# Mutating a minibinder against a DUF3861 protein

The target was a DUF3861 domain-containing protein from Winogradskyella. Its binding site spanned helices and neighbouring loops, mixing hydrophobic side chains with charged ones, many of them lysine or arginine.

Target sequence: MKRNNTYNLKVEEVALKDETLKPSKSLEFQFENHDNVFDILDAIENKNLFNDSNQDKEFAIGLKLFSEVLIKNRKHEIFKEFSPHFKMFMQKLKAY

The starting binder, a helical protein of 92 residues: SENLSPEAREFLEDAAETVVLYLLKGALQDPPNKDPTVASIIDEVAEAAEEAGLDLAEYAEILIDMLEEEFPPDDDYHNRFAAALREYVASQ

Predicted starting complex, target first:
């Protein structure tokens, strides 16, 4: 039985730096996570790391997406030297 | 440093490193490492054991011992995992 939470993520262009371009592109996909992503968001918000309310969301969602891929691919050549540093980062974040 | 085959040793070392990272990530939750998080990690470990041709029940206590090296003795993070893993292998 599958136990992972499943989420839908949608990213849409809203405004582009080049004002001659019309925002039209979007990306939508599903992802899984071992954790409840909204509980992680609440935890990040309660740590008060940032002075920008959107940065909590950016950090929490980015962390969950990146970490799940990194952990599942720990031995990939682009991750293997980074993995022990990621462990240390998570230990520090947890303790904050 | 035990009677483990090279295949079992590789599985255990990889599983322990993976589980430590997942438990650190799940520790951000309140309470840390909730039952669904732990169940998901165990499902992944069980799948990895099956792919390696190994019986997870034979190695579960070794894995728990390896995790104890990474966490304080009364750390709820690995204790919830250990209890759940023991229950999982007992139900097989």
């Amino acid at each position: 039985m599958k136990r992972n939470n499943t989420y839908n993520l949608k990213v849409e262009e809203v405004a582009l730096k080049d004002e001659t371009l019309k925002p039209s592109k979007s990306l939508e996909f599903q992802f899984e996570n071992h954790d409840n992503v909204f509980d992680i968001l609440d935890a990040i918000e309660n740590k008060n790391l940032f002075n920008d309310s959107n940065q909590d969301k950016e950090f929490a969602i980015g962390l969950k997406l990146f970490s799940e891929v990194l952990i599942k691919n720990r031995k990939h050549e682009i991750f293997k030297e980074f993995s022990p540093h990621f462990k240390m980062f998570m230990q520090k974040l947890k303790a904050y | 440093s035990e009677n483990l085959s090279p295949e079992a040793r590789e599985f255990l070392e990889d599983a322990a490193e993976t589980v430590v990272l997942y438990l650190l990530k799940g520790a951000l939750q309140d309470p840390p490492n909730k039952d669904p998080t732990v169940a998901s990690i165990i499902d992944e470990v069980a799948e990895a054991a099956e792919e390696a041709g190994l019986d997870l029940a034979e190695y579960a206590e070794i894995l728990i011992d390896m995790l104890e090296e990474e966490f304080p003795p009364d750390d709820d993070y690995h204790n919830r995992f250990a209890a759940a893993l023991r229950e999982y292998v007992a139900s097989q």

Each design was made by mutating the current lead, the best binder so far. All structures and binding effects were computed rather than measured, and could be mistaken.

## 1. E10→K/L24→Q/E70→K

Predicted binding by the E10→K/L24→Q/E70→K variant trailed that of the starting binder. Binder L24 had packed against target M90 and Q91, and binder E70 had formed a salt bridge with target K87, while E10 only grazed the target. The variant could not be placed reliably. Lost hydrophobic packing and charge reversal were both plausible causes.

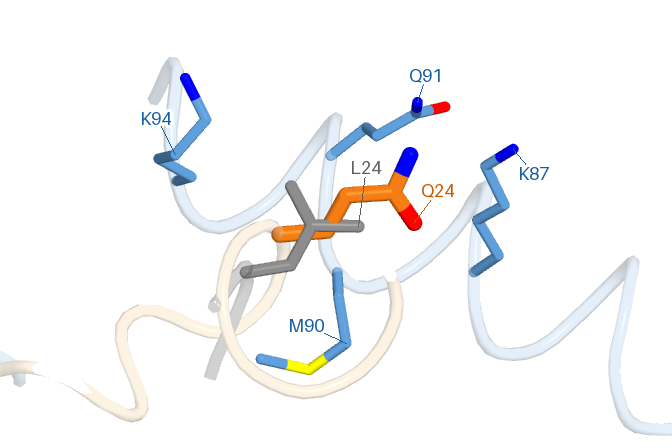
L24→Q overlaid on the earlier pose near target K87, M90 and Q91, with the old side chain gray, the new one orange and target residues blue. Here and below, any dashes link polar atoms that lie close in one sampled model; the text goes by what most predictions agree on, which may be fewer bonds.

## 2. L28→Y

With L28→Y, predicted binding held about level. Leucine had rested against target I40, M90, L93 and K94. Tyrosine kept these partners, reached target A43 and K47, and added hydrogen bonds to the target backbone, although binder T18 lost its bond to target R74. Broader contact brought no clear benefit, and the mutation was not kept.

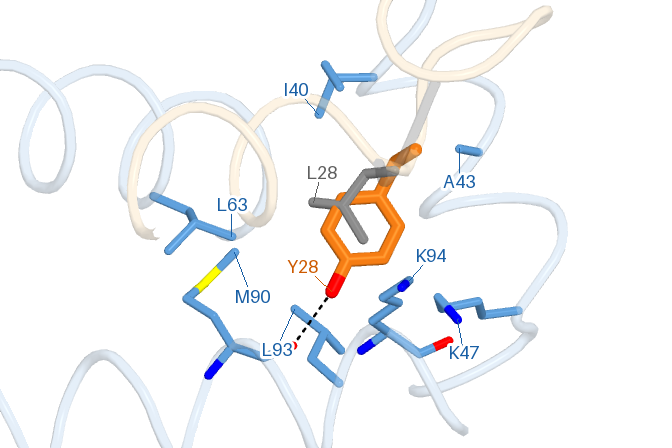
L28→Y among target I40, A43, K47, M90, L93 and K94.

## 3. L21→K

When L21→K was put into the binder, predicted affinity fell. Leucine had packed against target I71, R74 and K87, and no dependable pose emerged for its replacement. Arginine and lysine offer hydrocarbon stems that suit a leucine, but their positive tips would probably repel another lysine.

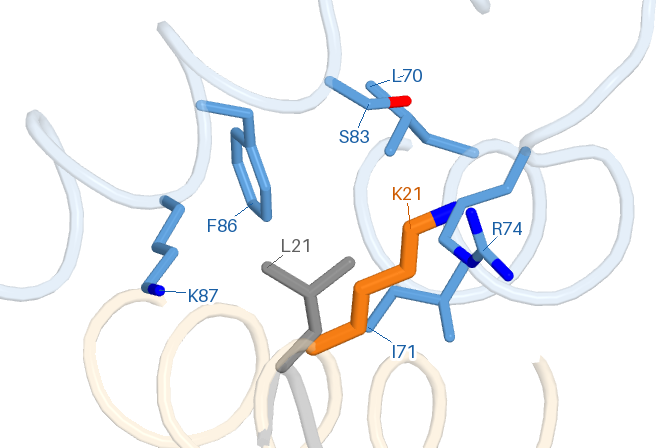
L21→K overlaid on the earlier pose near target I71, R74 and K87.

## 4. D14→N/L21→I/K34→R

For D14→N/L21→I/K34→R, computed affinity was compromised. Binder D14 had formed salt bridges with target R74 and K75, as had binder K34 with target D39. Asparagine removed a charge, and isoleucine changed the shape presented to target I71. With the variant's placement uncertain, no single mutation could be blamed.

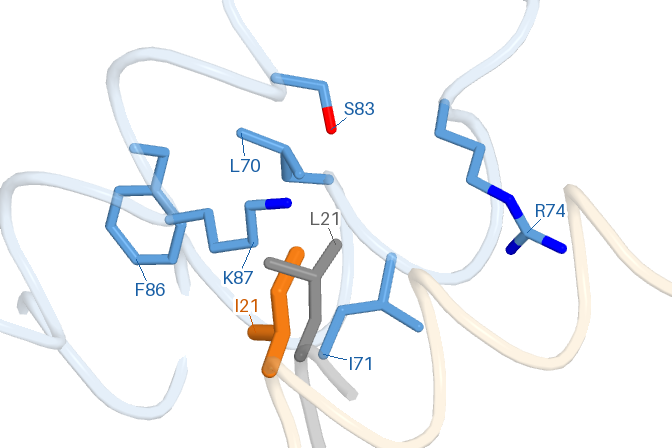
L21→I beside target L70, I71, R74 and K87.

## 5. L21→Y

The L21→Y form was predicted to grip the target less tightly. No trustworthy pose was found, but the larger, hydroxyl-bearing ring may have fitted poorly where leucine had sat among target I71, R74 and K87.

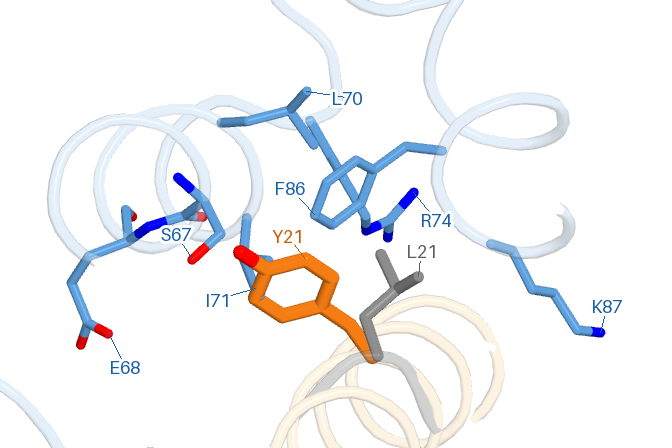
L21→Y superimposed on the earlier pose near target I71, R74, F86 and K87.

## 6. E17→R/K25→R/L28→M

Carrying E17→R/K25→R/L28→M, the modelled complex appeared less stable than that of the current lead. Binder E17 had paired with target R74, binder K25 with target D35 and E68, and binder L28 had supplied hydrophobic packing. Arginine facing target R74 could have turned attraction into repulsion, though there was no reliable pose to confirm it.

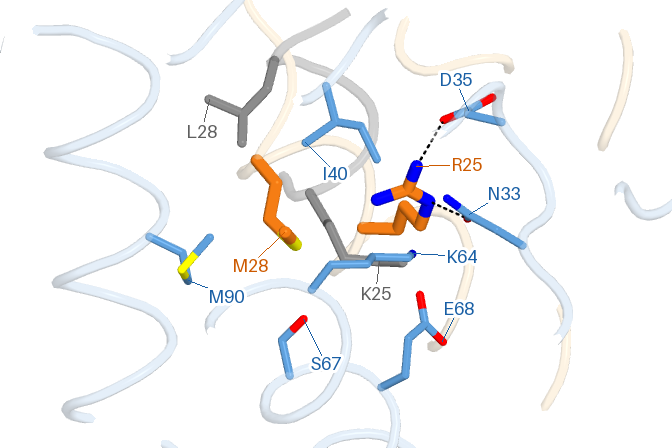
K25→R/L28→M near target D35, I40, K64, E68 and M90.

## 7. K25→Y/I41→V/Y77→R

Computed binding by the K25→Y/I41→V/Y77→R variant fell short of the current lead, still the starting binder. Tyrosine could not replace the salt bridges of binder K25, and arginine put a positive charge where binder Y77 had hydrogen-bonded to target K94. Binder I41 had made little contact. The new arrangement was unresolved, leaving the cause open.

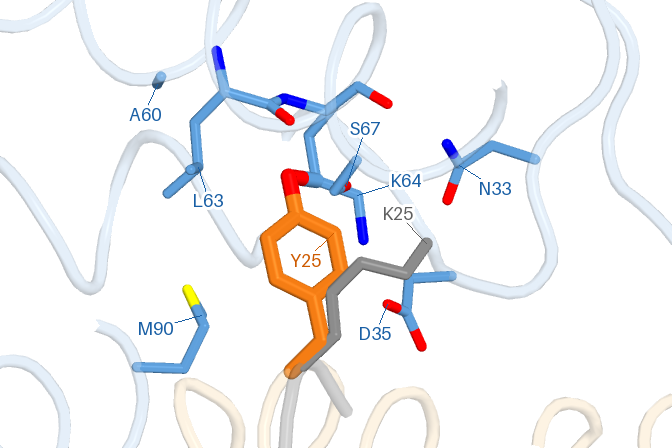
K25→Y near target D35, K64, S67 and M90.

## 8. P36→L

With P36→L, predicted binding improved greatly, and this design became the current lead. Proline had only brushed target R3 and H34, and leucine only brushed target M1, so direct contacts did not explain the gain. Replacing a rigid proline in helix 2 may have let the binder settle differently: its L28 left target I40, M90 and L93 for A43, and its K25 backbone gained a hydrogen bond to target K64.

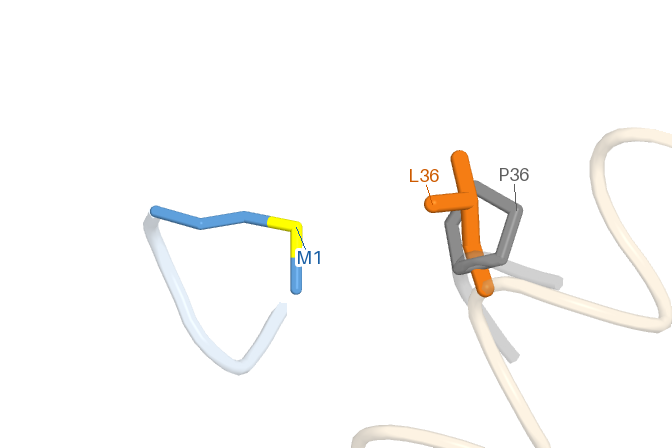
P36→L beside target M1.

## 9. L24→Q

When L24→Q alone was put into the new lead, predicted affinity fell sharply. Leucine had packed against target K87, M90 and Q91, whereas glutamine scarcely engaged them. This patch, built from a methionine and the stems of its neighbours, apparently needed a hydrophobic partner.

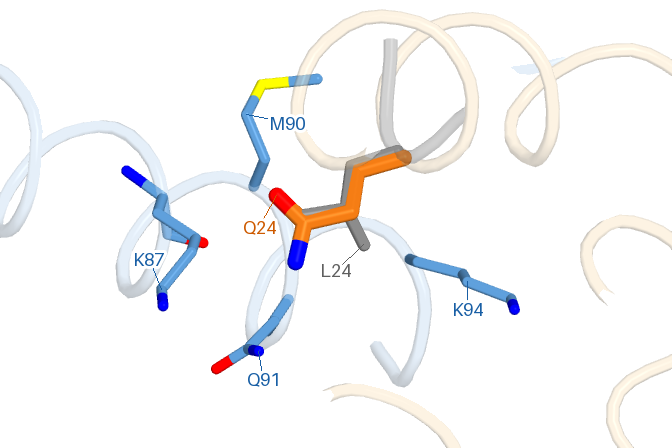
L24→Q facing target K87, M90, Q91 and K94.

## 10. Y22→R/K25→A/A27→S

For Y22→R/K25→A/A27→S, computed affinity improved, and all three mutations were carried forward. Binder R22 kept tyrosine's packing against target H34 and I71 and added a salt bridge to target E68. Binder A25 gave up lysine's salt bridges but also removed a positive charge beside target K64, while keeping the backbone bond there. Binder S27, like alanine, lay against target K94. The combination may have engaged target E68 with less repulsion.

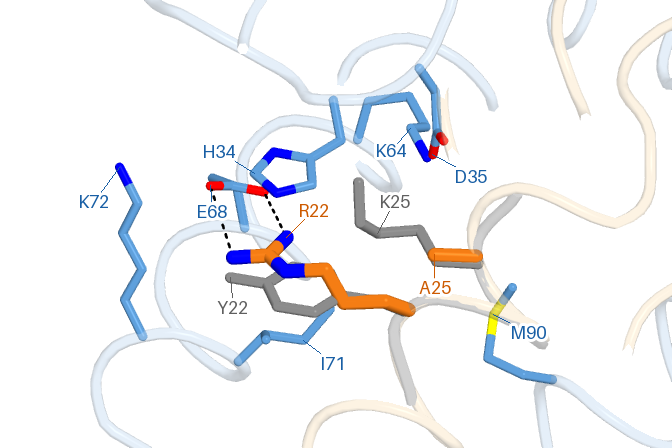
Y22→R/K25→A near target H34, K64, E68 and I71.

## 11. A25→P

The A25→P form was predicted to grip far less tightly. Proline touched target M90, but the backbone bond to target K64 disappeared, and binder L28 moved off target A43 and K47. Proline cannot donate the backbone hydrogen bond that a helix needs, so it probably distorted helix 1.

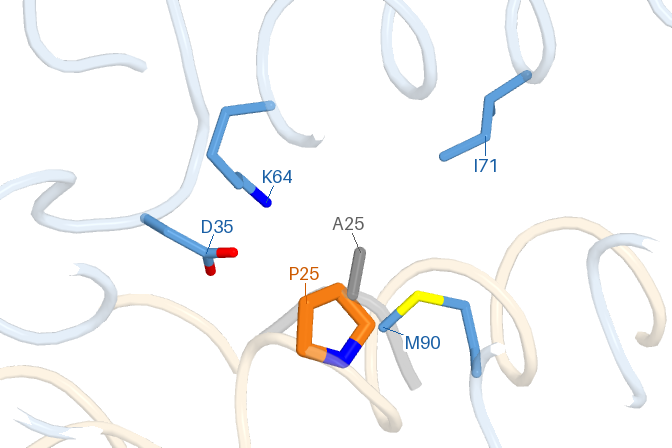
A25→P near target D35, K64, I71 and M90.

## 12. L21→F/S40→L/E44→K

Carrying L21→F/S40→L/E44→K, the modelled complex appeared less stable than that of the current lead. Phenylalanine extended leucine's packing to target L70, S83 and F86. However, binder L40 lost serine's hydrogen bond to the backbone of target R3, binder K44 withdrew from that arginine, and binder D43 and E47 lost their salt bridges to it. These losses may have outweighed any benefit from the ring.

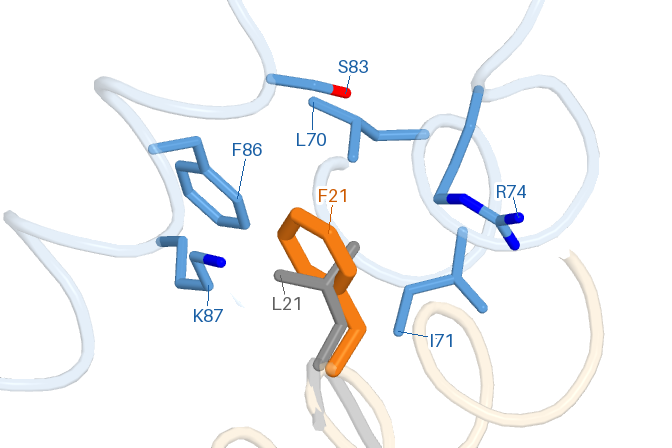
L21→F among target L70, I71, R74, S83, F86 and K87.

## 13. L21→R

Predicted binding by the L21→R variant lagged far behind that of the current lead. Arginine kept contact with target I71 and found a salt bridge to target E68, but abandoned target R74 and K87. Binder D14 and E17 also lost salt bridges to target K75 and R74, respectively. Leucine seemed to have seated this whole stretch of helix.

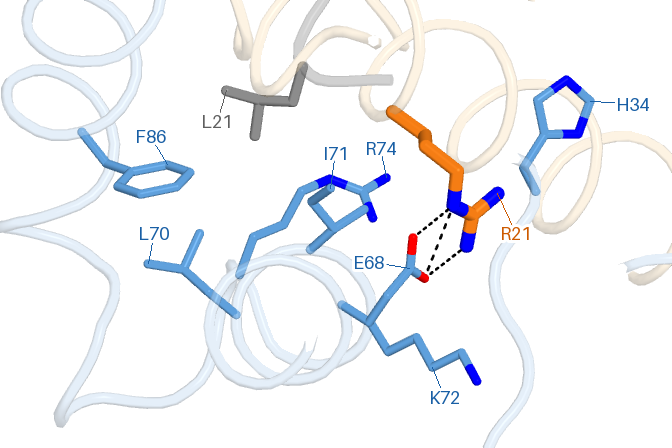
L21→R near target E68, I71 and R74.

## 14. D30→T/Y77→T/A82→V

With D30→T/Y77→T/A82→V, predicted binding improved, and this design became the current lead. Binder D30 had made a backbone hydrogen bond to target D39, at the price of bringing negative charges together. Neutral threonine hardly touched that aspartate, and binder N33 gained packing against it. Relief of repulsion was a plausible explanation, though binder positions 77 and 82, without steady target contact before or after, could have helped indirectly.

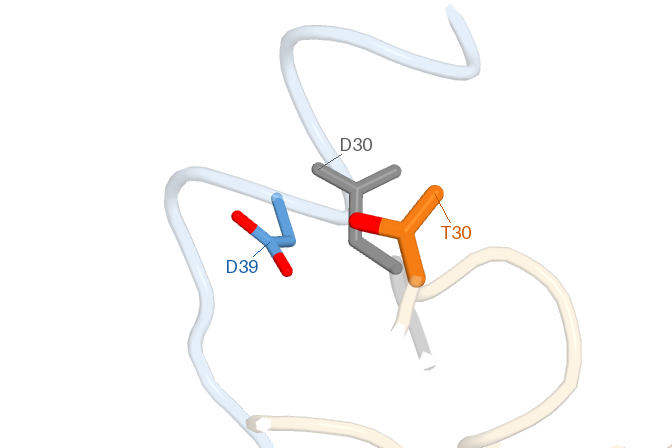
D30→T beside target D39.

## 15. A25→L/D43→N/E70→V

When A25→L/D43→N/E70→V was put into the binder, predicted affinity fell. Leucine exchanged the backbone bond to target K64 for packing against target L63, S67 and M90. The other mutations removed salt bridges to target R3 and K87. Either the added bulk or the missing charges could have been responsible.

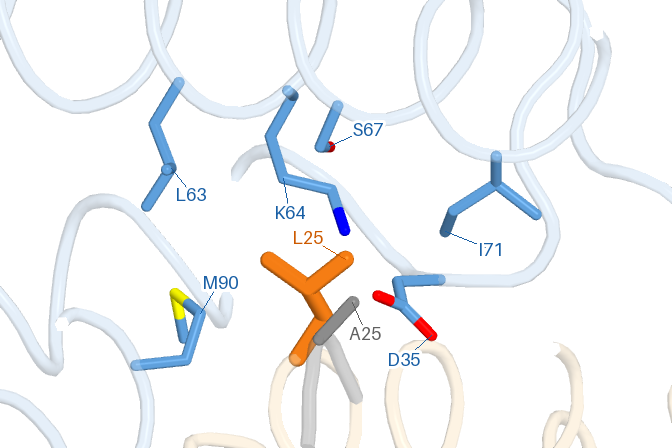
A25→L near target L63, K64, S67 and M90.

## 16. G26→D

For G26→D, computed affinity was reduced. Glycine had made only glancing contact with target D35, and aspartate placed a like charge beside it. Repulsion probably shifted the end of helix 1, since binder A25 lost its bond to target K64 and binder L28 moved from target A43 and K47 to I40.

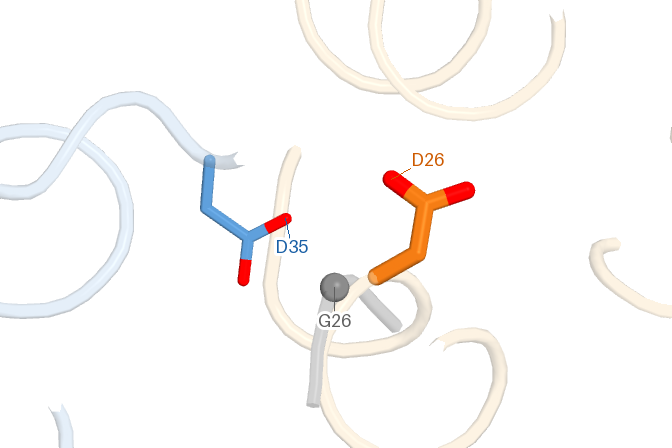
G26→D beside target D35.

## 17. T18→E/D43→Q/E44→Y

The T18→E/D43→Q/E44→Y form was predicted to hold the target less tightly. Binder E18 replaced threonine's hydrogen bond to target R74 with a salt bridge and packed against target I71. Meanwhile, binder Q43 lost the salt bridge to target R3, and binder Y44 only skimmed that arginine. A looser hold on target R3 may again have outweighed gains elsewhere.

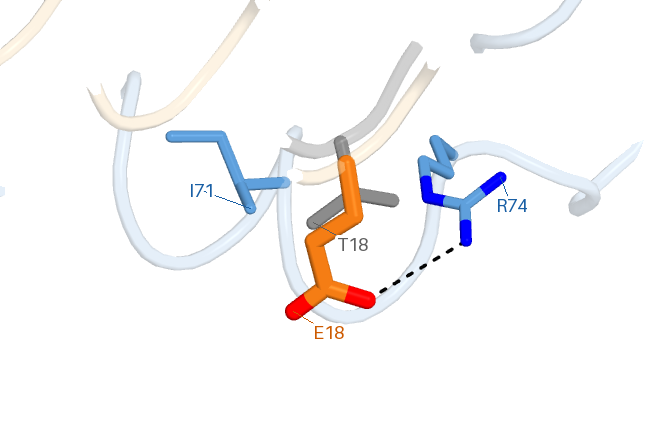
T18→E beside target I71 and R74.

## 18. E44→R

Carrying E44→R, the modelled complex appeared less stable than that of the current lead. Glutamate had lain against target R3. Arginine brought a like charge there instead, and the neighbouring salt bridge from binder D43 was lost. This single mutation supported the inference that this face of helix 2 benefited from being acidic.

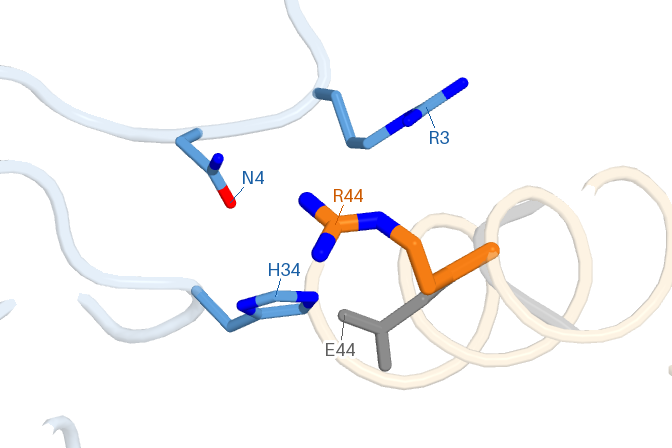
E44→R near target R3, N4 and H34.

## 19. Q29→G/N33→H/E47→I

Predicted binding by the Q29→G/N33→H/E47→I variant trailed that of the current lead. Glycine lost glutamine's hydrogen bonds to target D35 and the backbone of target N36. Histidine preserved asparagine's packing but not its hydrogen bond to target D39, and isoleucine gave up a salt bridge to target R3. Any of these polar losses could have mattered.

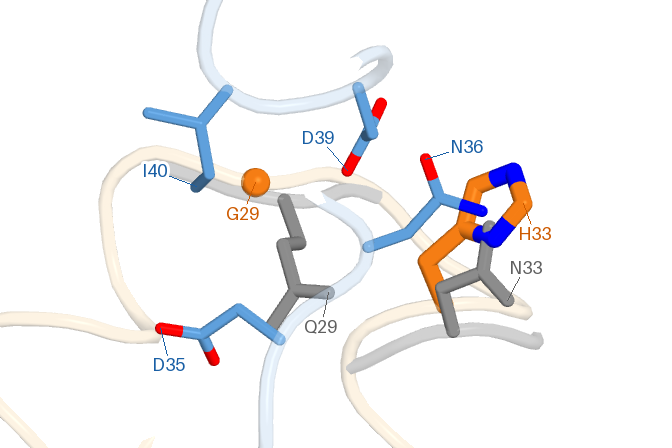
Q29→G/N33→H near target D35, N36, D39 and I40.

## What the target wants from a binder

The best binder was design 14, which carried Y22→R/K25→A/A27→S/D30→T/P36→L/Y77→T/A82→V. It was predicted to bind far better than the start, with a confidently modelled interface.

Final sequence: SENLSPEAREFLEDAAETVVLRLLAGSLQTPPNKDLTVASIIDEVAEAAEEAGLDLAEYAEILIDMLEEEFPPDDDTHNRFVAALREYVASQ

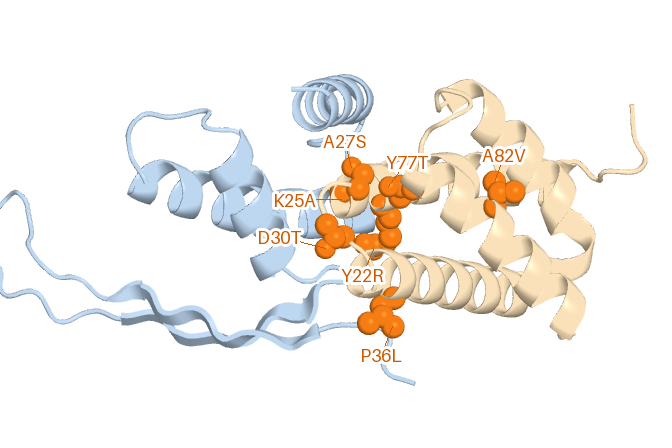
The whole final complex, with the target pale blue, the binder pale orange and side chains that differ from the start as orange spheres.

The predictions favored a hydrophobic centre on helix 1, with binder L21 against target I71, R74 and K87, and binder L24 against target K87, M90 and Q91. Around it they favored complementary charges: binder D14 and E17 by target R74 and K75, binder E70 by target K87, binder R22 by target E68, and binder D43, E44 and E47 around target R3. Polar binder residues Q29, N33, T37 and S40 supplied hydrogen bonds. Leucine was strongly preferred to proline at binder position 36, while alanine at 25 and a neutral residue at 30, like several of the charges, were supported only by combined mutations.

The predictions disfavored positive charge or tyrosine at binder position 21, glutamine at 24, proline at 25, and like charges beside target D35 or R3. Extra packing alone was no assurance of better predicted binding, especially when established polar contacts were lost along the way.